Hydrophobic side chains set among lysines, arginines and glutamates make a demanding site, because a binder has to cover the nonpolar surface while accommodating charges of both signs. That was the problem posed by a helical face of the target, a transcription regulator PadR N-terminal domain-containing protein. All structures and binding outcomes described here came from a structure prediction model, and none was measured.

Target sequence: MCYRKNSYQGCYPGRAFIETLILWIIHKRPLHGYEIRKNIEHALKGNYVPKPGAVYTILRRMEQKGLLISEWKKEKMGKKDRRVYNITEKGRSLLKVRLKIMKERMELLEQMVSYYDSTLKGSS

Starting nanobody sequence: QLQLVESGGGLVQAGGSMRLSCAASGSVAGKYYGWHRQAPGKQRELVAAILPSGTVYDDSVKGRFTISRDNTKNTVYLQMNSLKVEDTAVYYCARLDDWTLDFDYWGQGTQVTVSS

Residues were numbered sequentially along each chain, without an antibody numbering scheme. Each variant was ranked against the parent sequence, meaning the best design up to that point.

Ser53Asp replaced a CDR2 serine that lay against target Glu104 and hydrogen-bonded to it through both backbone and side chain. Predicted affinity was about unchanged, and the parent sequence was kept. The variant could not be placed reliably on the target, so it was unclear why an acid near a glutamate carried no evident cost.

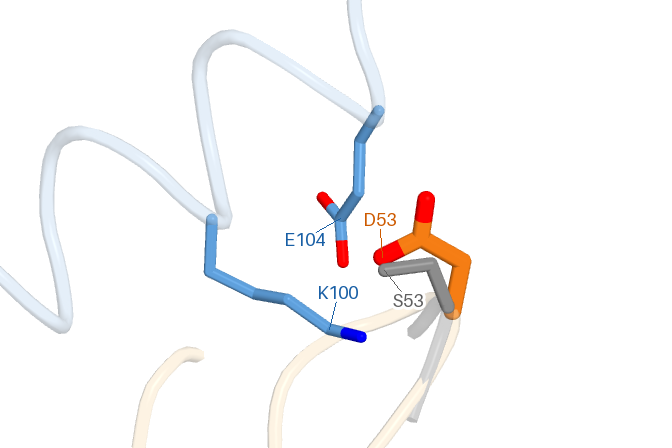
Ser53Asp overlaid on the parent pose near target Lys100 and Glu104, with the old side chain gray, the new one orange and target residues blue. Each close-up shows one of several predicted models, with close polar atoms joined by dashes; the text counts only contacts that most of the models share.

Asp98Arg/Leu101Val changed two CDR3 residues. Binder Asp98 had no steady partner, whereas Leu101 rested on target Ala16 and Arg98 and made a backbone hydrogen bond to that arginine. The pair was predicted to bind worse. No dependable pose emerged, and the effects of the two substitutions could not be separated.

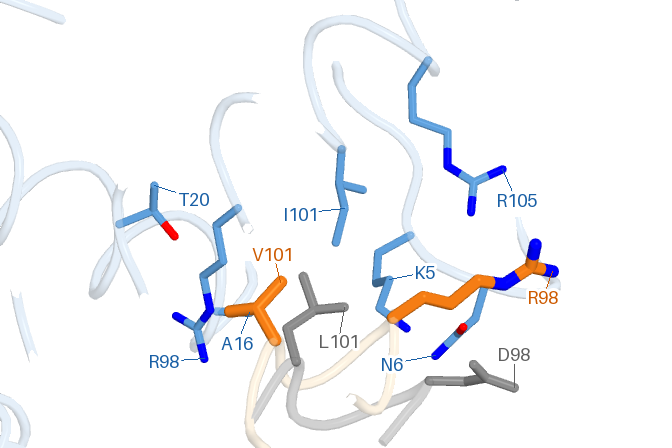
Asp98Arg/Leu101Val overlaid on the parent pose, with target residues including Ala16, Arg98 and Arg105.

Leu96Tyr enlarged a CDR3 leucine that only grazed target Leu94, Val97 and Ile101. The variant came out behind in the prediction. Its binding geometry was uncertain, but a ring tipped with a hydroxyl may have been too large or too polar for this aliphatic patch.

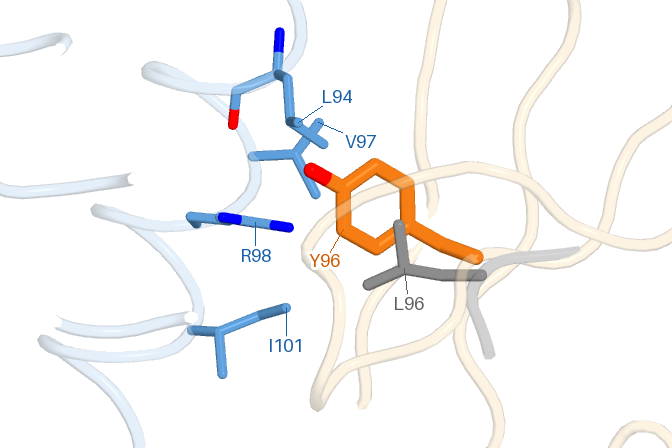
Leu96Tyr overlaid on the parent pose beside target Leu94, Val97, Arg98 and Ile101.

Leu101Asn put an amide in place of the leucine lying against target Ala16 and Arg98. Predicted affinity fell, and no contacts could be assigned with confidence. Asparagine is close to leucine in shape, which suggested that the nonpolar character of this side chain mattered.

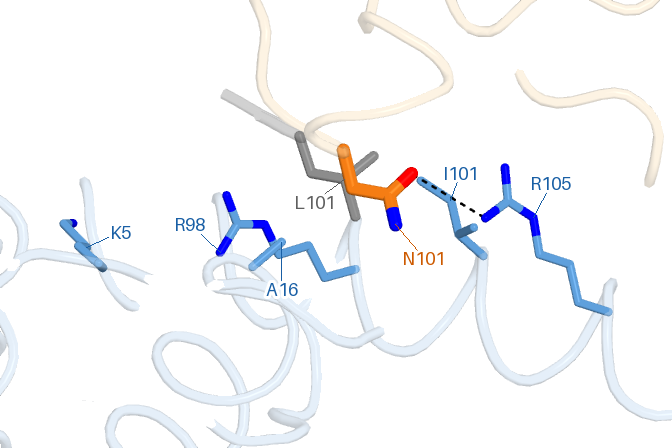
Leu101Asn with target Lys5, Ala16, Arg98, Ile101 and Arg105.

Leu51Asn made the same exchange in CDR2, where the leucine touched target Lys100, Ile101 and Glu104. The variant was predicted to bind about as well as the parent sequence and was not carried forward. The nanobody adopted a different pose, with Asn51 against target Val97, so the tie did not show that asparagine could do the leucine's job.

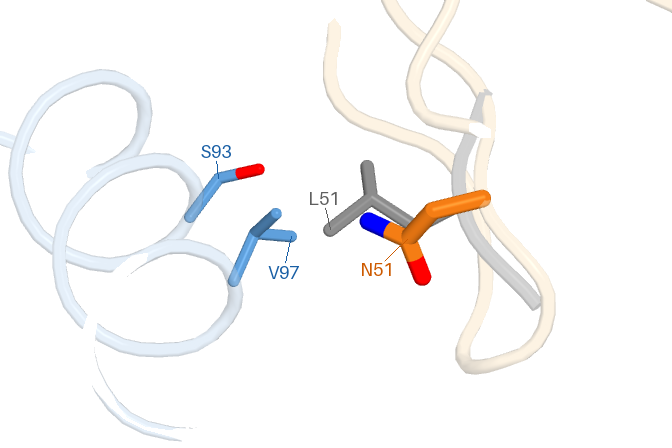
Leu51Asn near target Ser93 and Val97, with the parent binder overlaid on the new pose.

Val56Lys altered a CDR2 valine nestled against target Lys96 and Lys100. The substitution was predicted to destabilize the complex. There was no trustworthy pose to inspect, although losing a compact nonpolar contact with the lysine stems, and adding a like charge beside them, offered a plausible explanation.

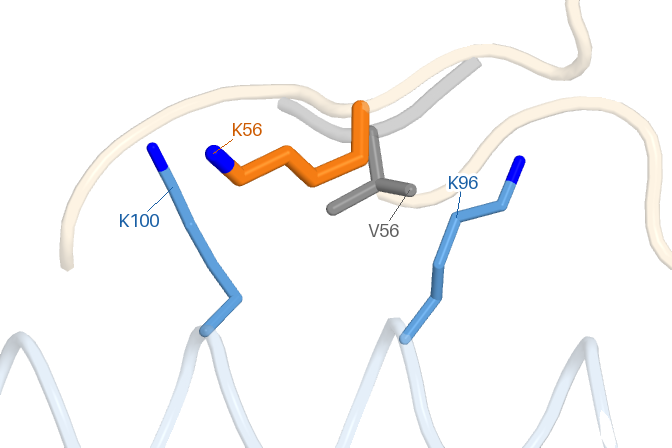
Val56Lys overlaid on the parent pose next to target Lys96 and Lys100.

Gly54Met added a side chain where CDR2 had only brushed target Lys100 and Glu104. This variant was predicted to bind more weakly, and its placement was unresolved. A long nonpolar group was probably a poor match for two charged neighbors.

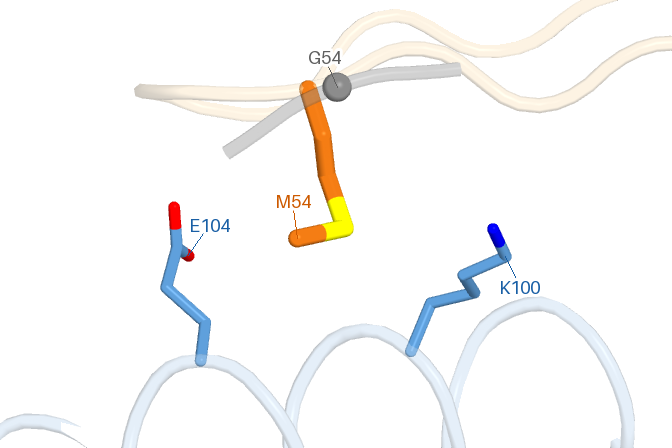
Gly54Met with target Lys100 and Glu104.

Gly54Asp put a short acid at the same lightly contacting position. Predicted affinity rose, and the variant became the parent sequence. Asp54 lay against target Lys100 and formed a salt bridge with it, the likely source of the gain. Nearby, binder Thr55 gained a backbone hydrogen bond to that lysine and binder Val56 reached target Val97, while binder Ser53 lost its packing against target Glu104.

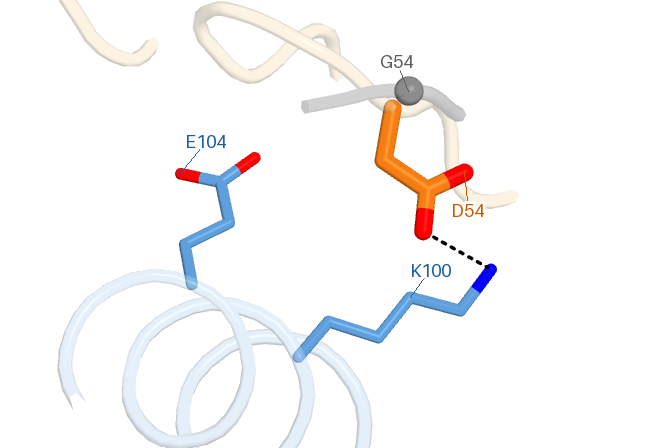
Gly54Asp with target Lys100 and Glu104.

Leu101Phe placed an aromatic ring at the CDR3 contact with target Ala16 and Arg98. It was predicted to bind far worse, with no well-defined pose. Taken with the asparagine variant and the valine-containing pair, this suggested a site that needed leucine's size and shape as well as its hydrophobicity.

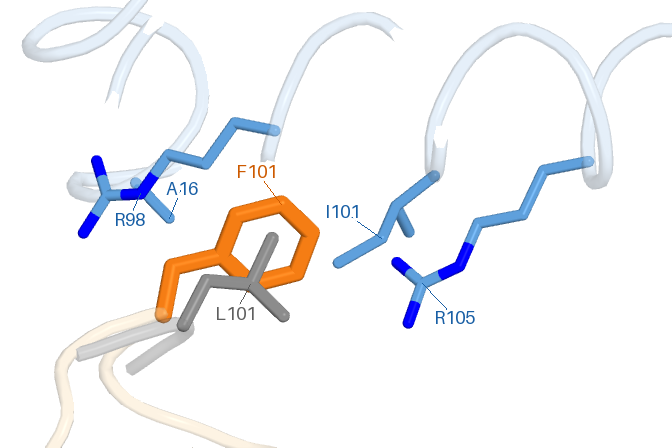
Leu101Phe overlaid on the parent pose among target Ala16, Arg98, Ile101 and Arg105.

Thr100Asn exchanged a CDR3 residue whose backbone hydrogen-bonded to target Arg98. The prediction was essentially level, and threonine was retained. Asn100 made the same bond, consistent with a main-chain contact that depended little on which small polar side chain was attached.

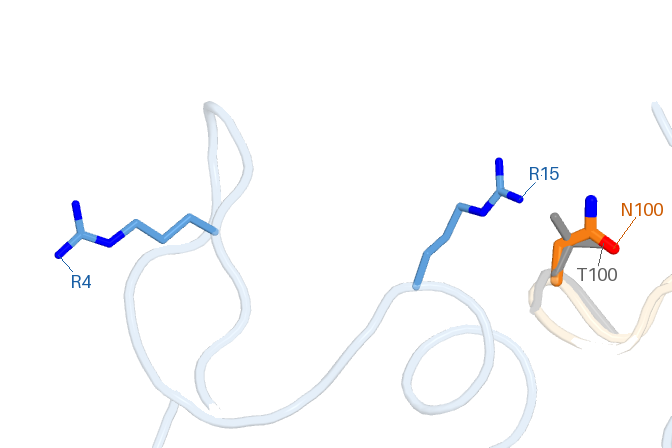
Thr100Asn with target Arg4 and Arg15.

Ser53Gly removed the hydroxyl-bearing side chain that, along with the backbone, hydrogen-bonded to target Glu104. Predicted affinity fell sharply, and the model settled on no reliable arrangement. Since aspartate had been tolerated here in the starting sequence, the missing hydroxyl was perhaps only part of the cause, and glycine may also have made the loop too flexible.

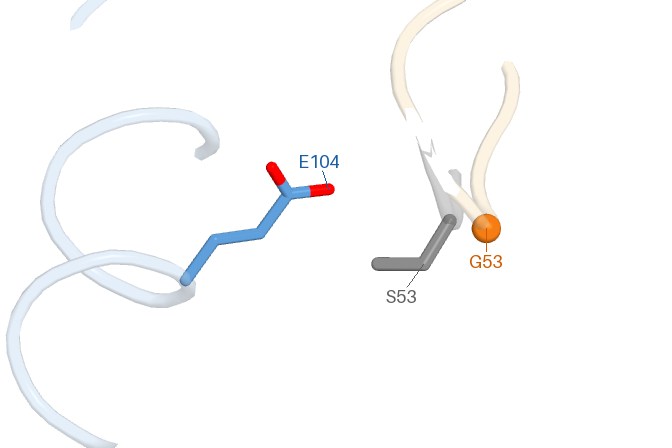
Ser53Gly overlaid on the parent pose beside target Glu104.

Ser53Arg/Asp54Ser replaced both the serine bonded to target Glu104 and the aspartate paired with target Lys100. The variant came out ahead in the prediction and became the parent sequence. Arg53 kept the backbone hydrogen bond to Glu104, lay along that residue, bonded to its backbone and formed a salt bridge with target Glu107. Ser54 gave up the salt bridge to Lys100 but stayed against it, and hydrogen-bonded to Glu104 through backbone and side chain.

Elsewhere, binder Tyr32 gained a hydrogen bond to target Arg105, and the backbone of binder Tyr57 gained one to target Lys96, while binder Thr55 lost its bond to Lys100. Fuller engagement of the two glutamates probably outweighed the losses, though neither substitution could be credited alone.

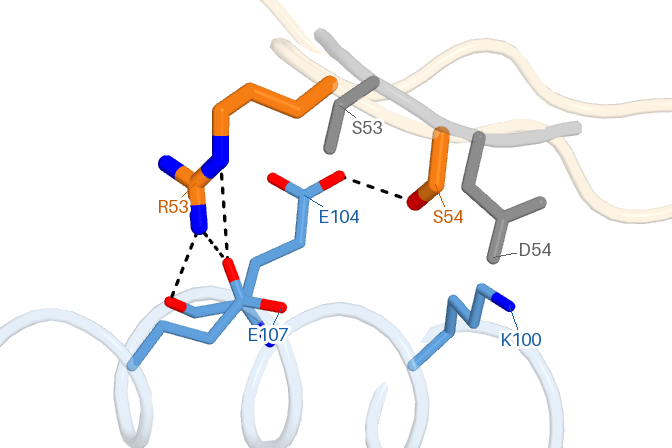
Ser53Arg/Asp54Ser with target Lys100, Glu104 and Glu107.

Pro52Thr/Val56Asp changed a CDR2 proline in marginal contact with target Glu104 and the valine resting on target Lys96 and Lys100. The combination was predicted to bind more weakly. Yet Thr52 hydrogen-bonded to Glu104, and Asp56 formed salt bridges with both lysines. Binder Thr55 also regained its backbone bond to Lys100, as binder Tyr57 lost its own to Lys96. These contacts did not explain the result. Losing proline's rigidity or stripping water from the aspartate may have cost more than the new bonds returned.

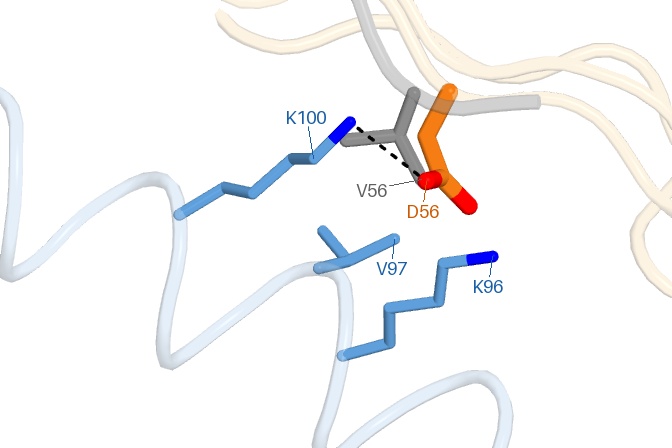
Val56Asp with target Lys96, Val97 and Lys100.

Phe103Glu introduced an acid in place of a CDR3 ring that just reached target Leu94. The change was predicted to destabilize the complex severely. No credible pose was obtained, but a carboxylate would presumably be costly beside the target's nonpolar patch.

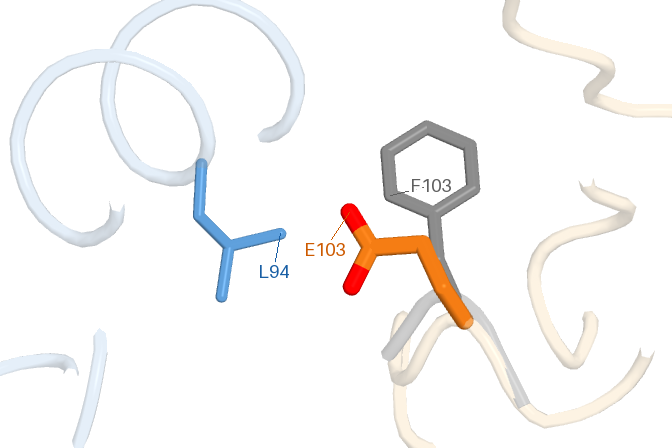
Phe103Glu overlaid on the parent pose near target Leu94.

Phe103Trp enlarged that same ring at the edge of target Leu94. The variant was predicted to bind more tightly and was adopted as the parent sequence. Trp103 settled against target Val97, suggesting that the broader indole covered hydrophobic surface beyond phenylalanine's reach.

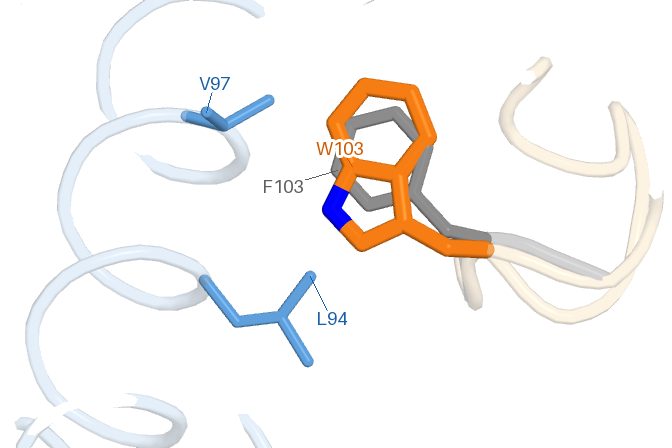
Phe103Trp with target Leu94 and Val97.

Ser54Met/Leu96Thr replaced the serine that touched target Lys100 and bonded to Glu104, together with the leucine skimming target Leu94, Val97 and Ile101. It came out far behind in the prediction, and its contacts could not be read reliably. Methionine at position 54 had already been unfavorable alone in the starting sequence, but reduced nonpolar bulk at binder position 96 may have contributed too.

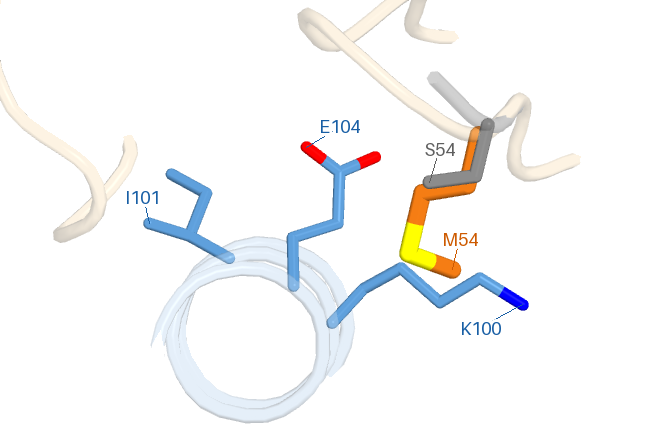
Ser54Met overlaid on the parent pose with target Lys100, Ile101 and Glu104.

Leu96Arg brought a positive charge to the position loosely facing target Leu94, Val97 and Ile101. Predicted affinity dropped steeply, and the binding mode was undetermined. Burying a charge against those residues, close to target Arg98, was the probable penalty. Light contact evidently did not make this leucine easy to replace.

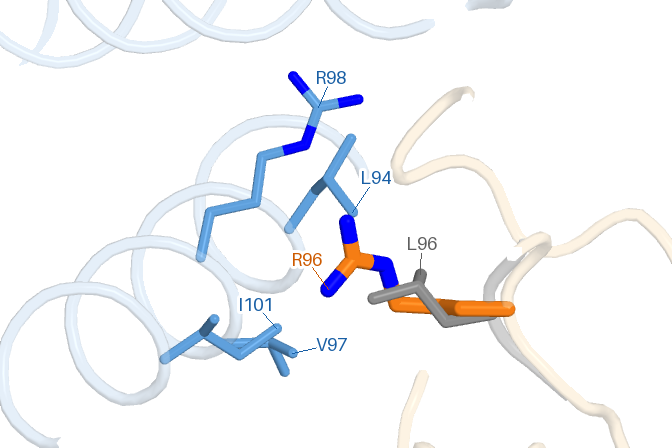
Leu96Arg overlaid on the parent pose beside target Leu94, Val97, Arg98 and Ile101.

Leu51Ile moved the branch point of the side chain lying on target Lys100, Ile101 and Glu104. Predicted binding hardly changed, and leucine stayed. Ile51 touched the same residues, so either aliphatic shape appeared to fit.

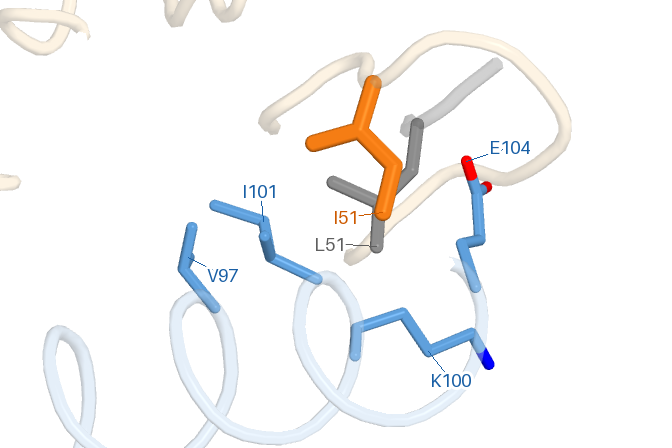
Leu51Ile with target Val97, Lys100, Ile101 and Glu104.

The top-ranked design differed from the start by Ser53Arg/Gly54Ser/Phe103Trp. It was predicted to bind far better than the starting nanobody, with moderate confidence in the modelled interface.

Final sequence: QLQLVESGGGLVQAGGSMRLSCAASGSVAGKYYGWHRQAPGKQRELVAAILPRSTVYDDSVKGRFTISRDNTKNTVYLQMNSLKVEDTAVYYCARLDDWTLDWDYWGQGTQVTVSS

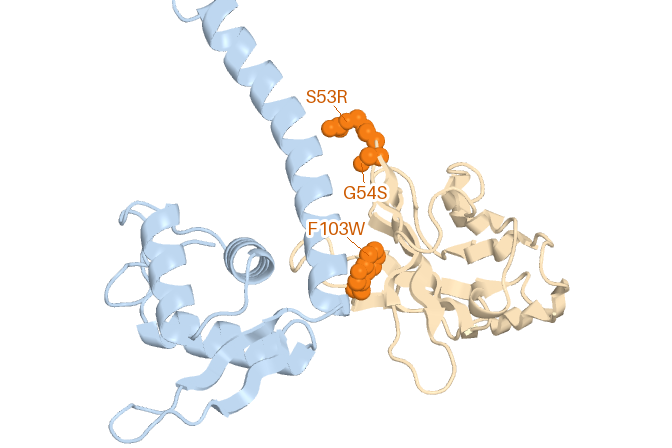
The final complex, with the target pale blue, the binder pale orange and side chains that differ from the start as orange spheres.

Overall, the predictions favored a binder that met target Leu94, Val97 and Ile101 with nonpolar side chains. On the nanobody this meant tryptophan at 103, leucine at 96, leucine or isoleucine at 51, and valine at 56, which also lay against the target's lysines. Binder Leu101 was preferred against target Ala16 and Arg98. At the charged edge, the favored combination was binder Arg53, reaching target Glu104 and Glu107, with a small polar residue at 54. Binder Tyr32 contacted target Ile101 and Arg105, and salt bridges joined binder Asp59 to target Lys96 and binder Asp102 to target Lys65 and Arg98, although these binder positions were never varied.

The predictions disfavored arginine or tyrosine at binder position 96, glutamate at 103, glycine at 53, methionine at 54, and asparagine or phenylalanine at 101. Both variants carrying a charge at 56 also fell behind, one of them despite new salt bridges, so extra polar contacts alone were no guarantee of higher predicted affinity.